Nanobody replacements against a TfoX N-terminal domain

The binder covers a mostly helical patch on its target, a TfoX N-terminal domain-containing protein from the Bacteroidota/Chlorobiota group. The patch joins a helix near the start of the chain, the loop that follows it, and a helical stretch near the far end.

Target sequence: MNALNKYNEAGESIEGAVSSNFFGKPCFKYNGKAFLSFFQEQMVFKLTNPEIHKEAMSLTGTKLFDPSGKNRPMKQWVQIPSEYSEKLIYFAEKAKEL

Starting nanobody (VHH), 124 residues: QVQLQESGGGLVQAGGSLRLSCAASGRTDSIKAMGWFRQAPGKEREFVAAIYWILGTTYDADSVKGRFAISRDNAKNTVYLQMNSLKPEDTAVYYCAASVSARGPWDIERYDYWGQGTQVTVSS

A model of the two together, with the target as the first chain:
Amino acid sequence: MNALNKYNEAGESIEGAVSSNFFGKPCFKYNGKAFLSFFQEQMVFKLTNPEIHKEAMSLTGTKLFDPSGKNRPMKQWVQIPSEYSEKLIYFAEKAKEL
Amino acid sequence: QVQLQESGGGLVQAGGSLRLSCAASGRTDSIKAMGWFRQAPGKEREFVAAIYWILGTTYDADSVKGRFAISRDNAKNTVYLQMNSLKPEDTAVYYCAASVSARGPWDIERYDYWGQGTQVTVSS
């Protein structure tokens, strides 16, 4: 399983992105703002553009990021299954833009 | 220390197909992207196609989009360029390249290792 490697490659591909940590969790930041993170073997993208958010949510298995697990999701953060390998850079670029 | 060896070039009639291969050897664990570039007589070396090693995401130059397809075989440390519907304008030396950076795989300046090139000649 290469989910962490997929995360690293996607984040590293984004010009200007910097690897960082928030509360012991890995993230990538652009201009000091986190846009990509990694949780439970899946990538989590901050998607503030409603059209991109809808596009991501249309992928089977994608869900809003709910780190507590108690149905309190972070509405701008979308958790996308790592199996969508060829789409991960696209969403990372879109997350970085906002 | 990465070595790249291209193969599969040759002479082909317009409308025909060729498949180029590029085998990587040496310290291949550092490779983040591989690509194909080409140089026609009297022209600068130009981007053709690239692929991210882990994610498999591909990029194609507009001039070859829909006709060429890059792919990879991670187990063999090899990338391929399937070239279909070849035109005389595709005549060039094709170079395989490998980058240790995941950024800008269309950018010739980001590539650290290069093959010696293989000639593709497309006759009318």
């Amino acid at each position: 399983m290469n989910a962490l490697n997929k995360y690293n490659e996607a984040g590293e591909s984004i010009e200007g992105a910097v690897s960082s940590n928030f509360f012991g969790k890995p993230c990538f930041k652009y201009n000091g703002k986190a846009f990509l993170s990694f949780f439970q073997e899946q990538m989590v993208f901050k998607l503030t553009n409603p059209e991109i958010h809808k596009e991501a949510m249309s992928l089977t298995g994608t869900k809003l990021f709910d780190p507590s697990g108690k149905n309190r999701p972070m509405k701008q953060w979308v958790q996308i299954p790592s199996e969508y390998s060829e789409k991960l850079i696209y969403f990372a670029e879109k997350a970085k833009e906002l | 220390q990465v070595q790249l060896q291209e193969s599969g070039g040759g002479l082909v009639q317009a409308g025909g197909s060729l498949r180029l291969s590029c085998a990587a050897s040496g310290r291949t664990d550092s490779i983040k992207a591989m690509g194909w570039f080409r140089q026609a007589p009297g022209k600068e070396r130009e981007f053709v196609a690239a692929i991210y090693w882990i994610l498999g995401t591909t990029y194609d130059a507009d001039s070859v989009k829909g006709r060429f397809a890059i792919s990879r075989d991670n187990a063999k440390n090899t990338v391929y360029l399937q070239m279909n519907s070849l035109k005389p304008e595709d005549t060039a030396v094709y170079y395989c390249a490998a980058s240790v950076s995941a950024r800008g795989p269309w950018d010739i300046e980001r590539y650290d290792y290069w093959g010696q090139g293989t000639q593709v000649t497309v006759s009318s």

Numbering runs sequentially along each chain, without an antibody scheme. On the target, N5, K6, E9, A10, E12 and S13 form the early helical surface, E15 lies in the loop, and S85, E86, L88 and I89 belong to the later stretch.

All structures and all effects on binding here come from computation rather than experiment. Each candidate makes replacements in the binder and is compared with the baseline, the best design up to that point.

1. Q: How does L55Q/R103W alter the way the binder recognises the target? A: Predicted recognition worsens sharply. In the baseline, CDR2 residue L55 rests against target K6, E9, A10, S85, L88 and I89, and its backbone hydrogen-bonds to E9. In CDR3, R103 hydrogen-bonds to the backbone of target E12 and A17 and touches S13 and E15. The candidate has no reliable pose. Polar glutamine may suit leucine's partly greasy site poorly, but this pair cannot separate the two effects.

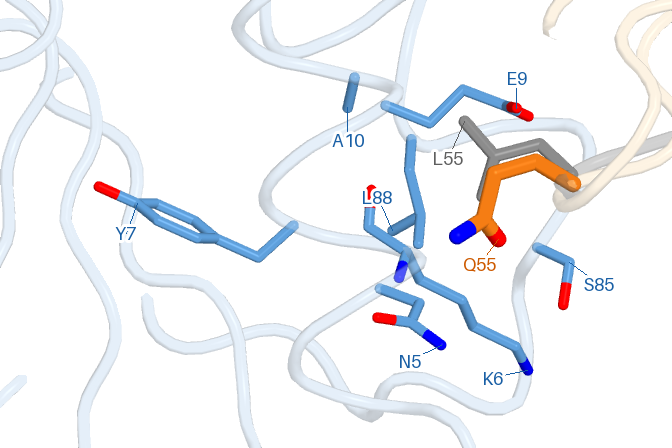
L55Q laid onto the baseline pose near target K6, E9, A10 and L88, with the old side chain gray, the new one orange and target residues blue. These views use one predicted model apiece and draw its polar contacts as dashes; the discussion ignores those that don't recur across predictions.

2. Q: Is Y52R a gain, a loss or a wash? A: A large predicted loss. The binder's Y52, in CDR2, lies against target E9, S13 and I89. Arginine could in principle pair with E9, yet no dependable pose emerges. A broad ring probably covers this mixed surface better than a flexible, charged chain.

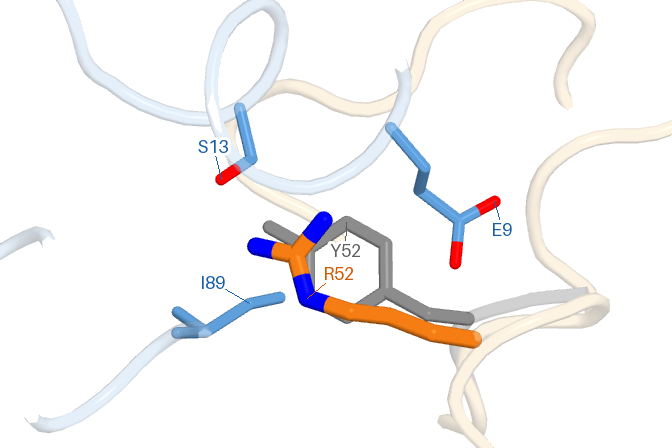
Y52R with target E9, S13 and I89.

3. Q: How does A102H fare against the baseline? A: It is predicted to fare worse. The small A102 of CDR3 sits against target E12 and S13. With histidine the placement becomes uncertain, perhaps because its ring needs more room than the helix leaves.

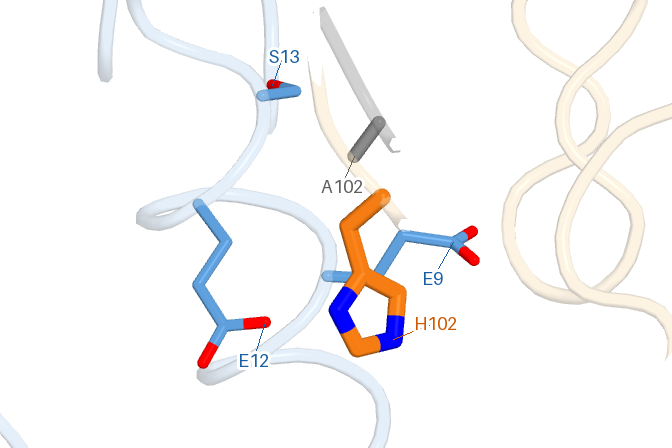
A102H with target E9, E12 and S13.

4. Q: What does L55I do to recognition? A: Modelled recognition worsens. Isoleucine matches leucine in size and greasiness but branches closer to the backbone. The fit against target A10, L88 and I89 gives way to an uncertain pose, suggesting that shape matters here as well as hydrophobicity.

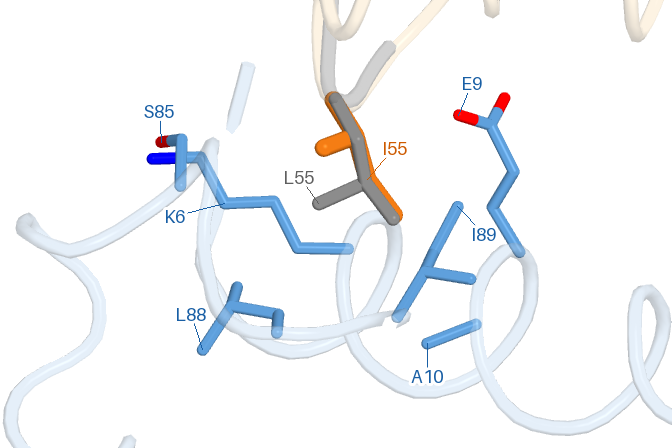
L55I with target K6, E9, A10, S85, L88 and I89.

5. Q: Gain, loss or wash for K32L? A: A large computed loss. The binder's K32, in CDR1, forms a salt bridge with target E12. Leucine cannot supply that charge, and the candidate finds no trustworthy placement. A positive side chain plausibly suits this acidic edge.

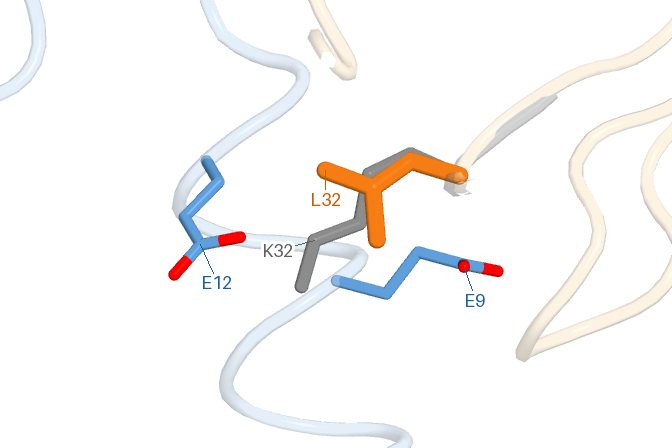
K32L laid onto the baseline pose beside target E9 and E12.

6. Q: How does I54T compare with the baseline? A: It is expected to fare far worse. In CDR2, I54 leans on target N5, K6 and E9, and its backbone hydrogen-bonds to E9. Threonine keeps the branching but is smaller and more polar, and the pose is unresolved. Isoleucine may be needed to cover the carbon-rich stems of those target side chains.

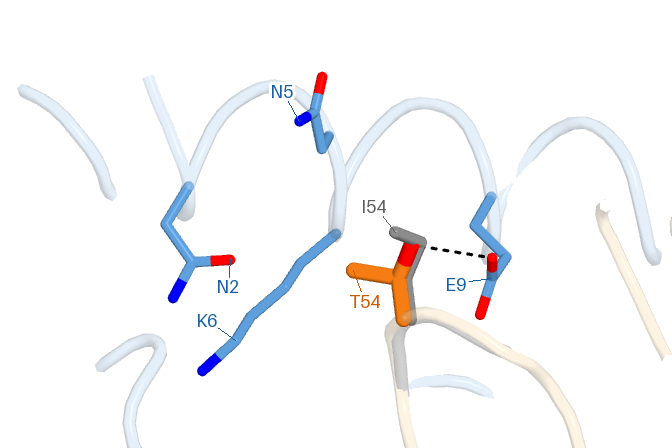
I54T with target N2, N5, K6 and E9.

7. Q: How does Y52Q/G56S change recognition? A: Predicted recognition falls steeply. Both positions are in CDR2, where Y52 covers target E9, S13 and I89 while G56 only grazes E86. No firm pose results. Losing the ring could be responsible, as could restricting a flexible glycine, and the pair does not tell us which.

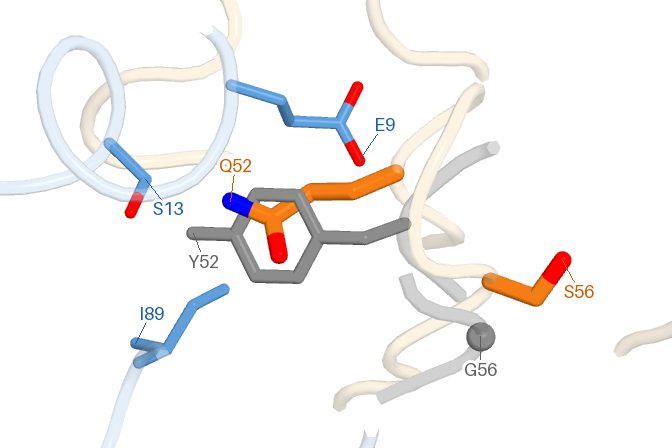
Y52Q/G56S with target E9, S13 and I89.

8. Q: Is Y52V a gain, a loss or a wash? A: A predicted loss. Valine is hydrophobic but probably too short to span target E9, S13 and I89 as tyrosine does. The model cannot place this candidate with confidence.

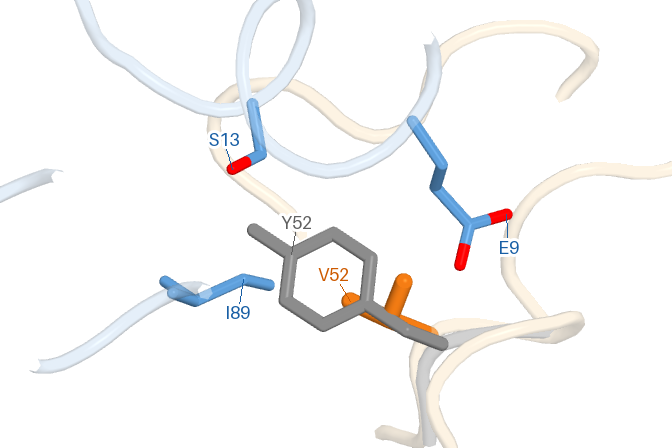
Y52V with target E9, S13 and I89.

9. Q: How does A102P/G104R fare? A: It is predicted to fare better, and becomes the baseline. In CDR3, P102 keeps alanine's contacts with target E12 and S13. G104 has no steady contact, whereas R104 forms a salt bridge with target E15. Meanwhile the binder gives up its K32 bridge to E12, its R110 bridge to E15 and the R103 hydrogen bond to A17's backbone. Proline may stiffen the loop and arginine may be a better-placed partner for E15, but neither can take the credit alone.

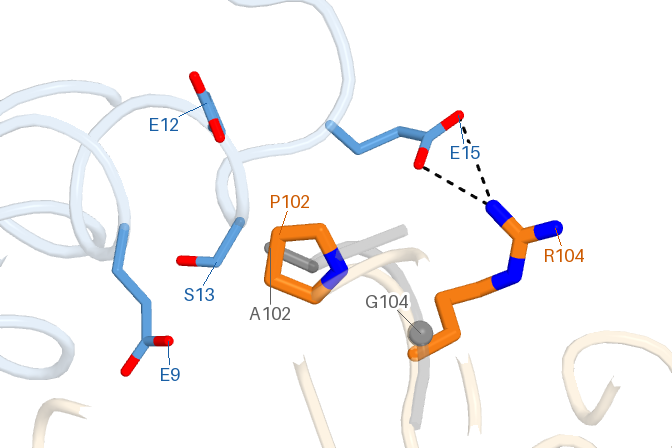
A102P/G104R with target E9, E12, S13 and E15.

10. Q: How does L55S affect recognition? A: Computed recognition worsens greatly. Small, polar serine has little to offer the site that leucine fills between target K6, A10, L88 and I89. No reliable pose remains, consistent with a need for nonpolar bulk here.

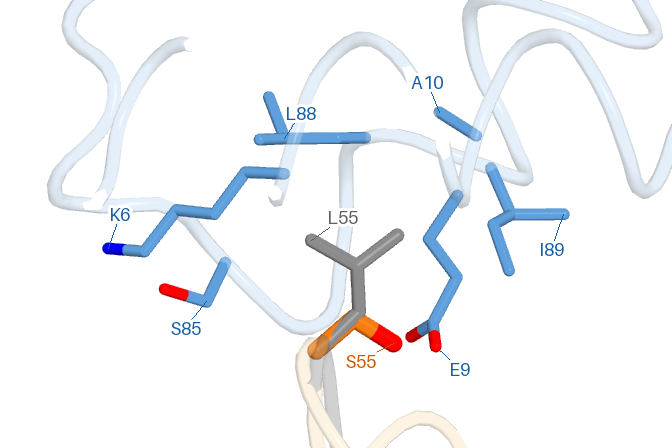
L55S laid onto the baseline pose among target K6, E9, A10, S85, L88 and I89.

11. Q: Gain, loss or wash for K32F/P102I? A: A large predicted loss. In this baseline the binder's K32 merely brushes target E9, while P102 meets E12 and S13. The candidate's position is uncertain. Removing a positive charge near glutamates or crowding the helix could each contribute.

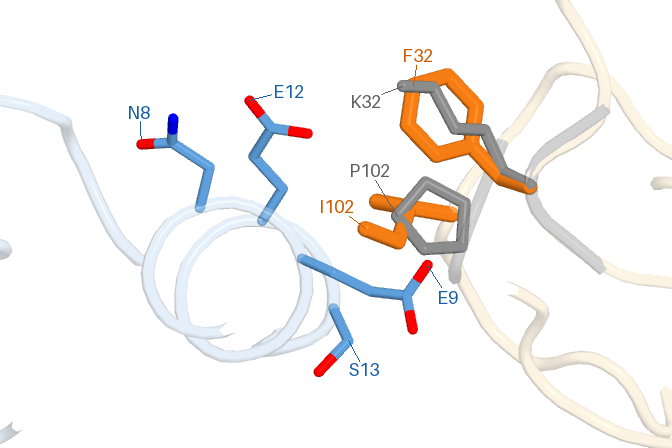
K32F/P102I laid onto the baseline pose near target N8, E9, E12 and S13.

12. Q: How does Y52F/L55Y compare with the baseline? A: It is expected to fare far worse. Phenylalanine removes the hydroxyl from the ring covering target E9, S13 and I89, while tyrosine brings a larger side chain to leucine's site by A10 and L88. There is no convincing pose, and the two effects cannot be disentangled here.

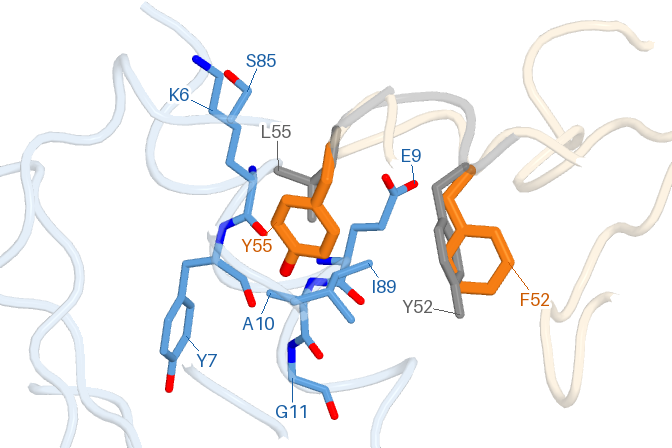
Y52F/L55Y laid onto the baseline pose near target K6, E9, A10, S85 and I89.

13. Q: How does I54R alter recognition? A: Modelled recognition worsens. Arginine forms a salt bridge with target E9 and reaches M1, but gives up isoleucine's contacts with N5 and K6 and its backbone hydrogen bond to E9. The neighbouring binder residue L55 also loses its backbone bond to E9 and its contacts with S85 and L88. The new charge pair apparently cannot repay a looser CDR2 fit.

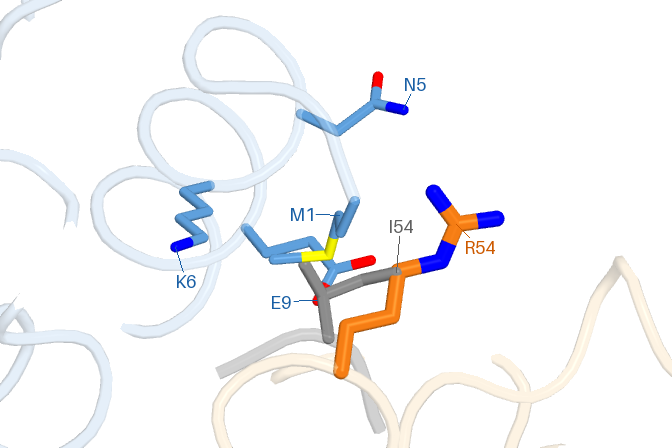
I54R with target M1, N5, K6 and E9.

14. Q: Is L55Y alone a gain, a loss or a wash? A: A computed loss. The pose shifts. Tyrosine keeps leucine's contacts with target K6, E9, A10 and I89 and the backbone bond to E9, and adds a hydrogen bond to K6's backbone, but leaves S85 and L88. Binder Y52 and Y59 gain hydrogen bonds to the backbone of E12 and S13 respectively, and T57 meets S13. However, Y52 leaves I89, P102 leaves S13, and R103 loses its bond to E12's backbone. The larger ring seems to pull the binder away from the later helical stretch, at a cost the new bonds do not offset.

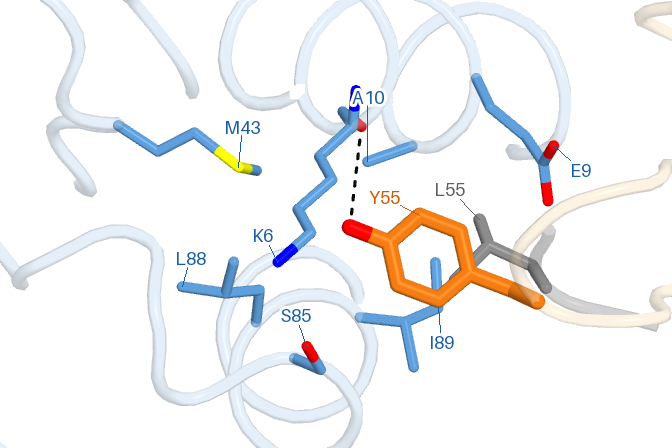
L55Y with target K6, A10, S85, L88 and I89, the old binder laid onto the new pose.

15. Q: How does R103W fare by itself? A: It is predicted to fare better, and is carried forward. Tryptophan keeps arginine's hydrogen bond to the backbone of target E12 and its contact with S13, and also lies against E15. The binder's K32 regains its salt bridge with E12, though P102 loses touch with S13. A broad ring may cover the turn from helix to loop more fully. This points to L55Q as the likely problem in candidate 1, although that baseline differs.

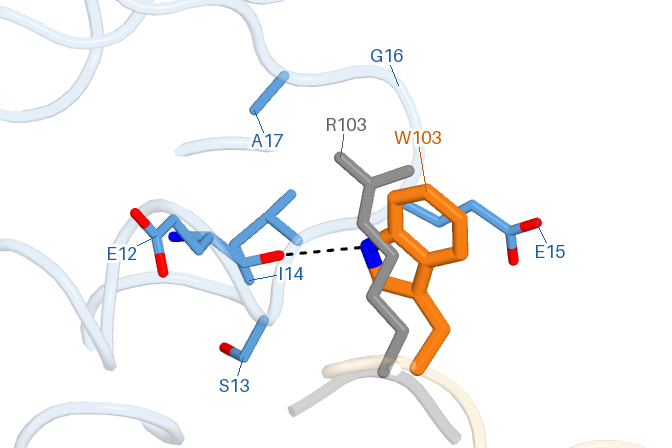
R103W with target E12, S13, I14, E15, G16 and A17.

16. Q: What does A33I do to recognition? A: Predicted recognition improves, and this becomes the baseline. Neither alanine nor isoleucine at this CDR1 position makes steady contact with the target, so the contacts do not explain the gain. Firmer support for the binder's own loops is one possibility.

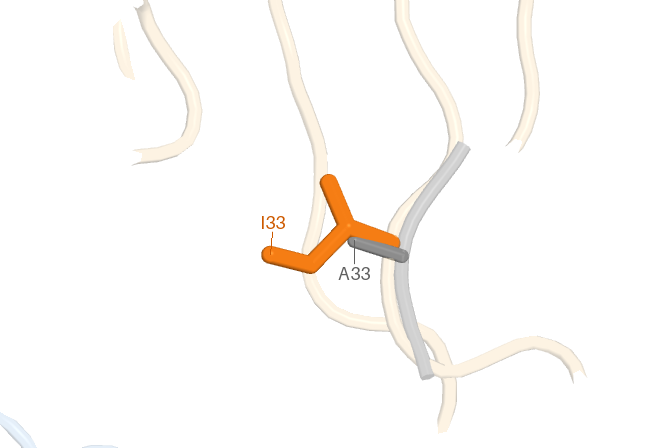
A33I, with no target residue close enough to be drawn.

17. Q: Gain, loss or wash for L55Y on this baseline? A: A large predicted loss. Leucine's fit against target A10, S85, L88 and I89 is replaced this time by no dependable pose at all. The ring again appears ill-suited to the space.

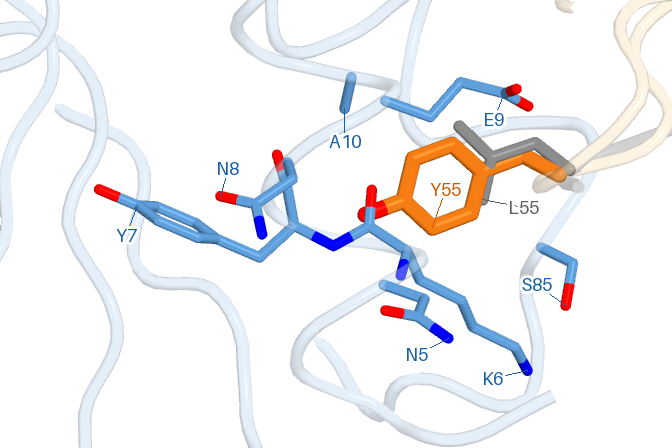
L55Y laid onto the baseline pose near target K6, E9, A10 and S85.

The best design overall is candidate 16, carrying A33I/A102P/R103W/G104R. It is predicted to bind far better than the start, and its interface is modelled with confidence. In that model, binder I54 also touches target M1, and T57 hydrogen-bonds to the backbone of E86.

Final sequence: QVQLQESGGGLVQAGGSLRLSCAASGRTDSIKIMGWFRQAPGKEREFVAAIYWILGTTYDADSVKGRFAISRDNAKNTVYLQMNSLKPEDTAVYYCAASVSPWRPWDIERYDYWGQGTQVTVSS

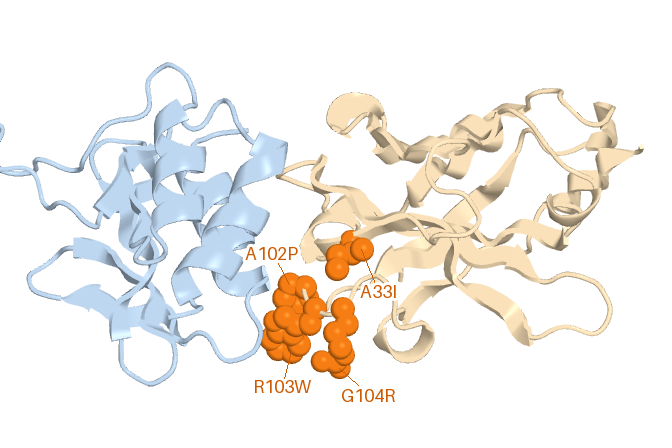
The final complex, with the target pale blue, the binder pale orange and side chains that differ from the start as orange spheres.

What does this target want from a binder? The predictions favor keeping the CDR2 core: tyrosine at 52 across target E9, S13 and I89, isoleucine at 54 along N5, K6 and E9, and leucine at 55 between the two helical stretches, with the backbone of 54 and 55 bonded to E9.

Around that core, they favor positive side chains facing the target's glutamates, with binder K32 at E12 and R104 at E15. Position 102 appears to need a compact residue, though proline is supported only together with R104. Tryptophan at 103 suits the surface at S13 and E15, and isoleucine at 33 is favored without a steady target contact.

The predictions discourage smaller, more polar, differently branched or aromatic side chains at 55, giving up tyrosine at 52 or isoleucine at 54, bulk at 102, and removing the charge at 32. They also warn against accepting a new salt bridge or hydrogen bond at the expense of the close CDR2 fit.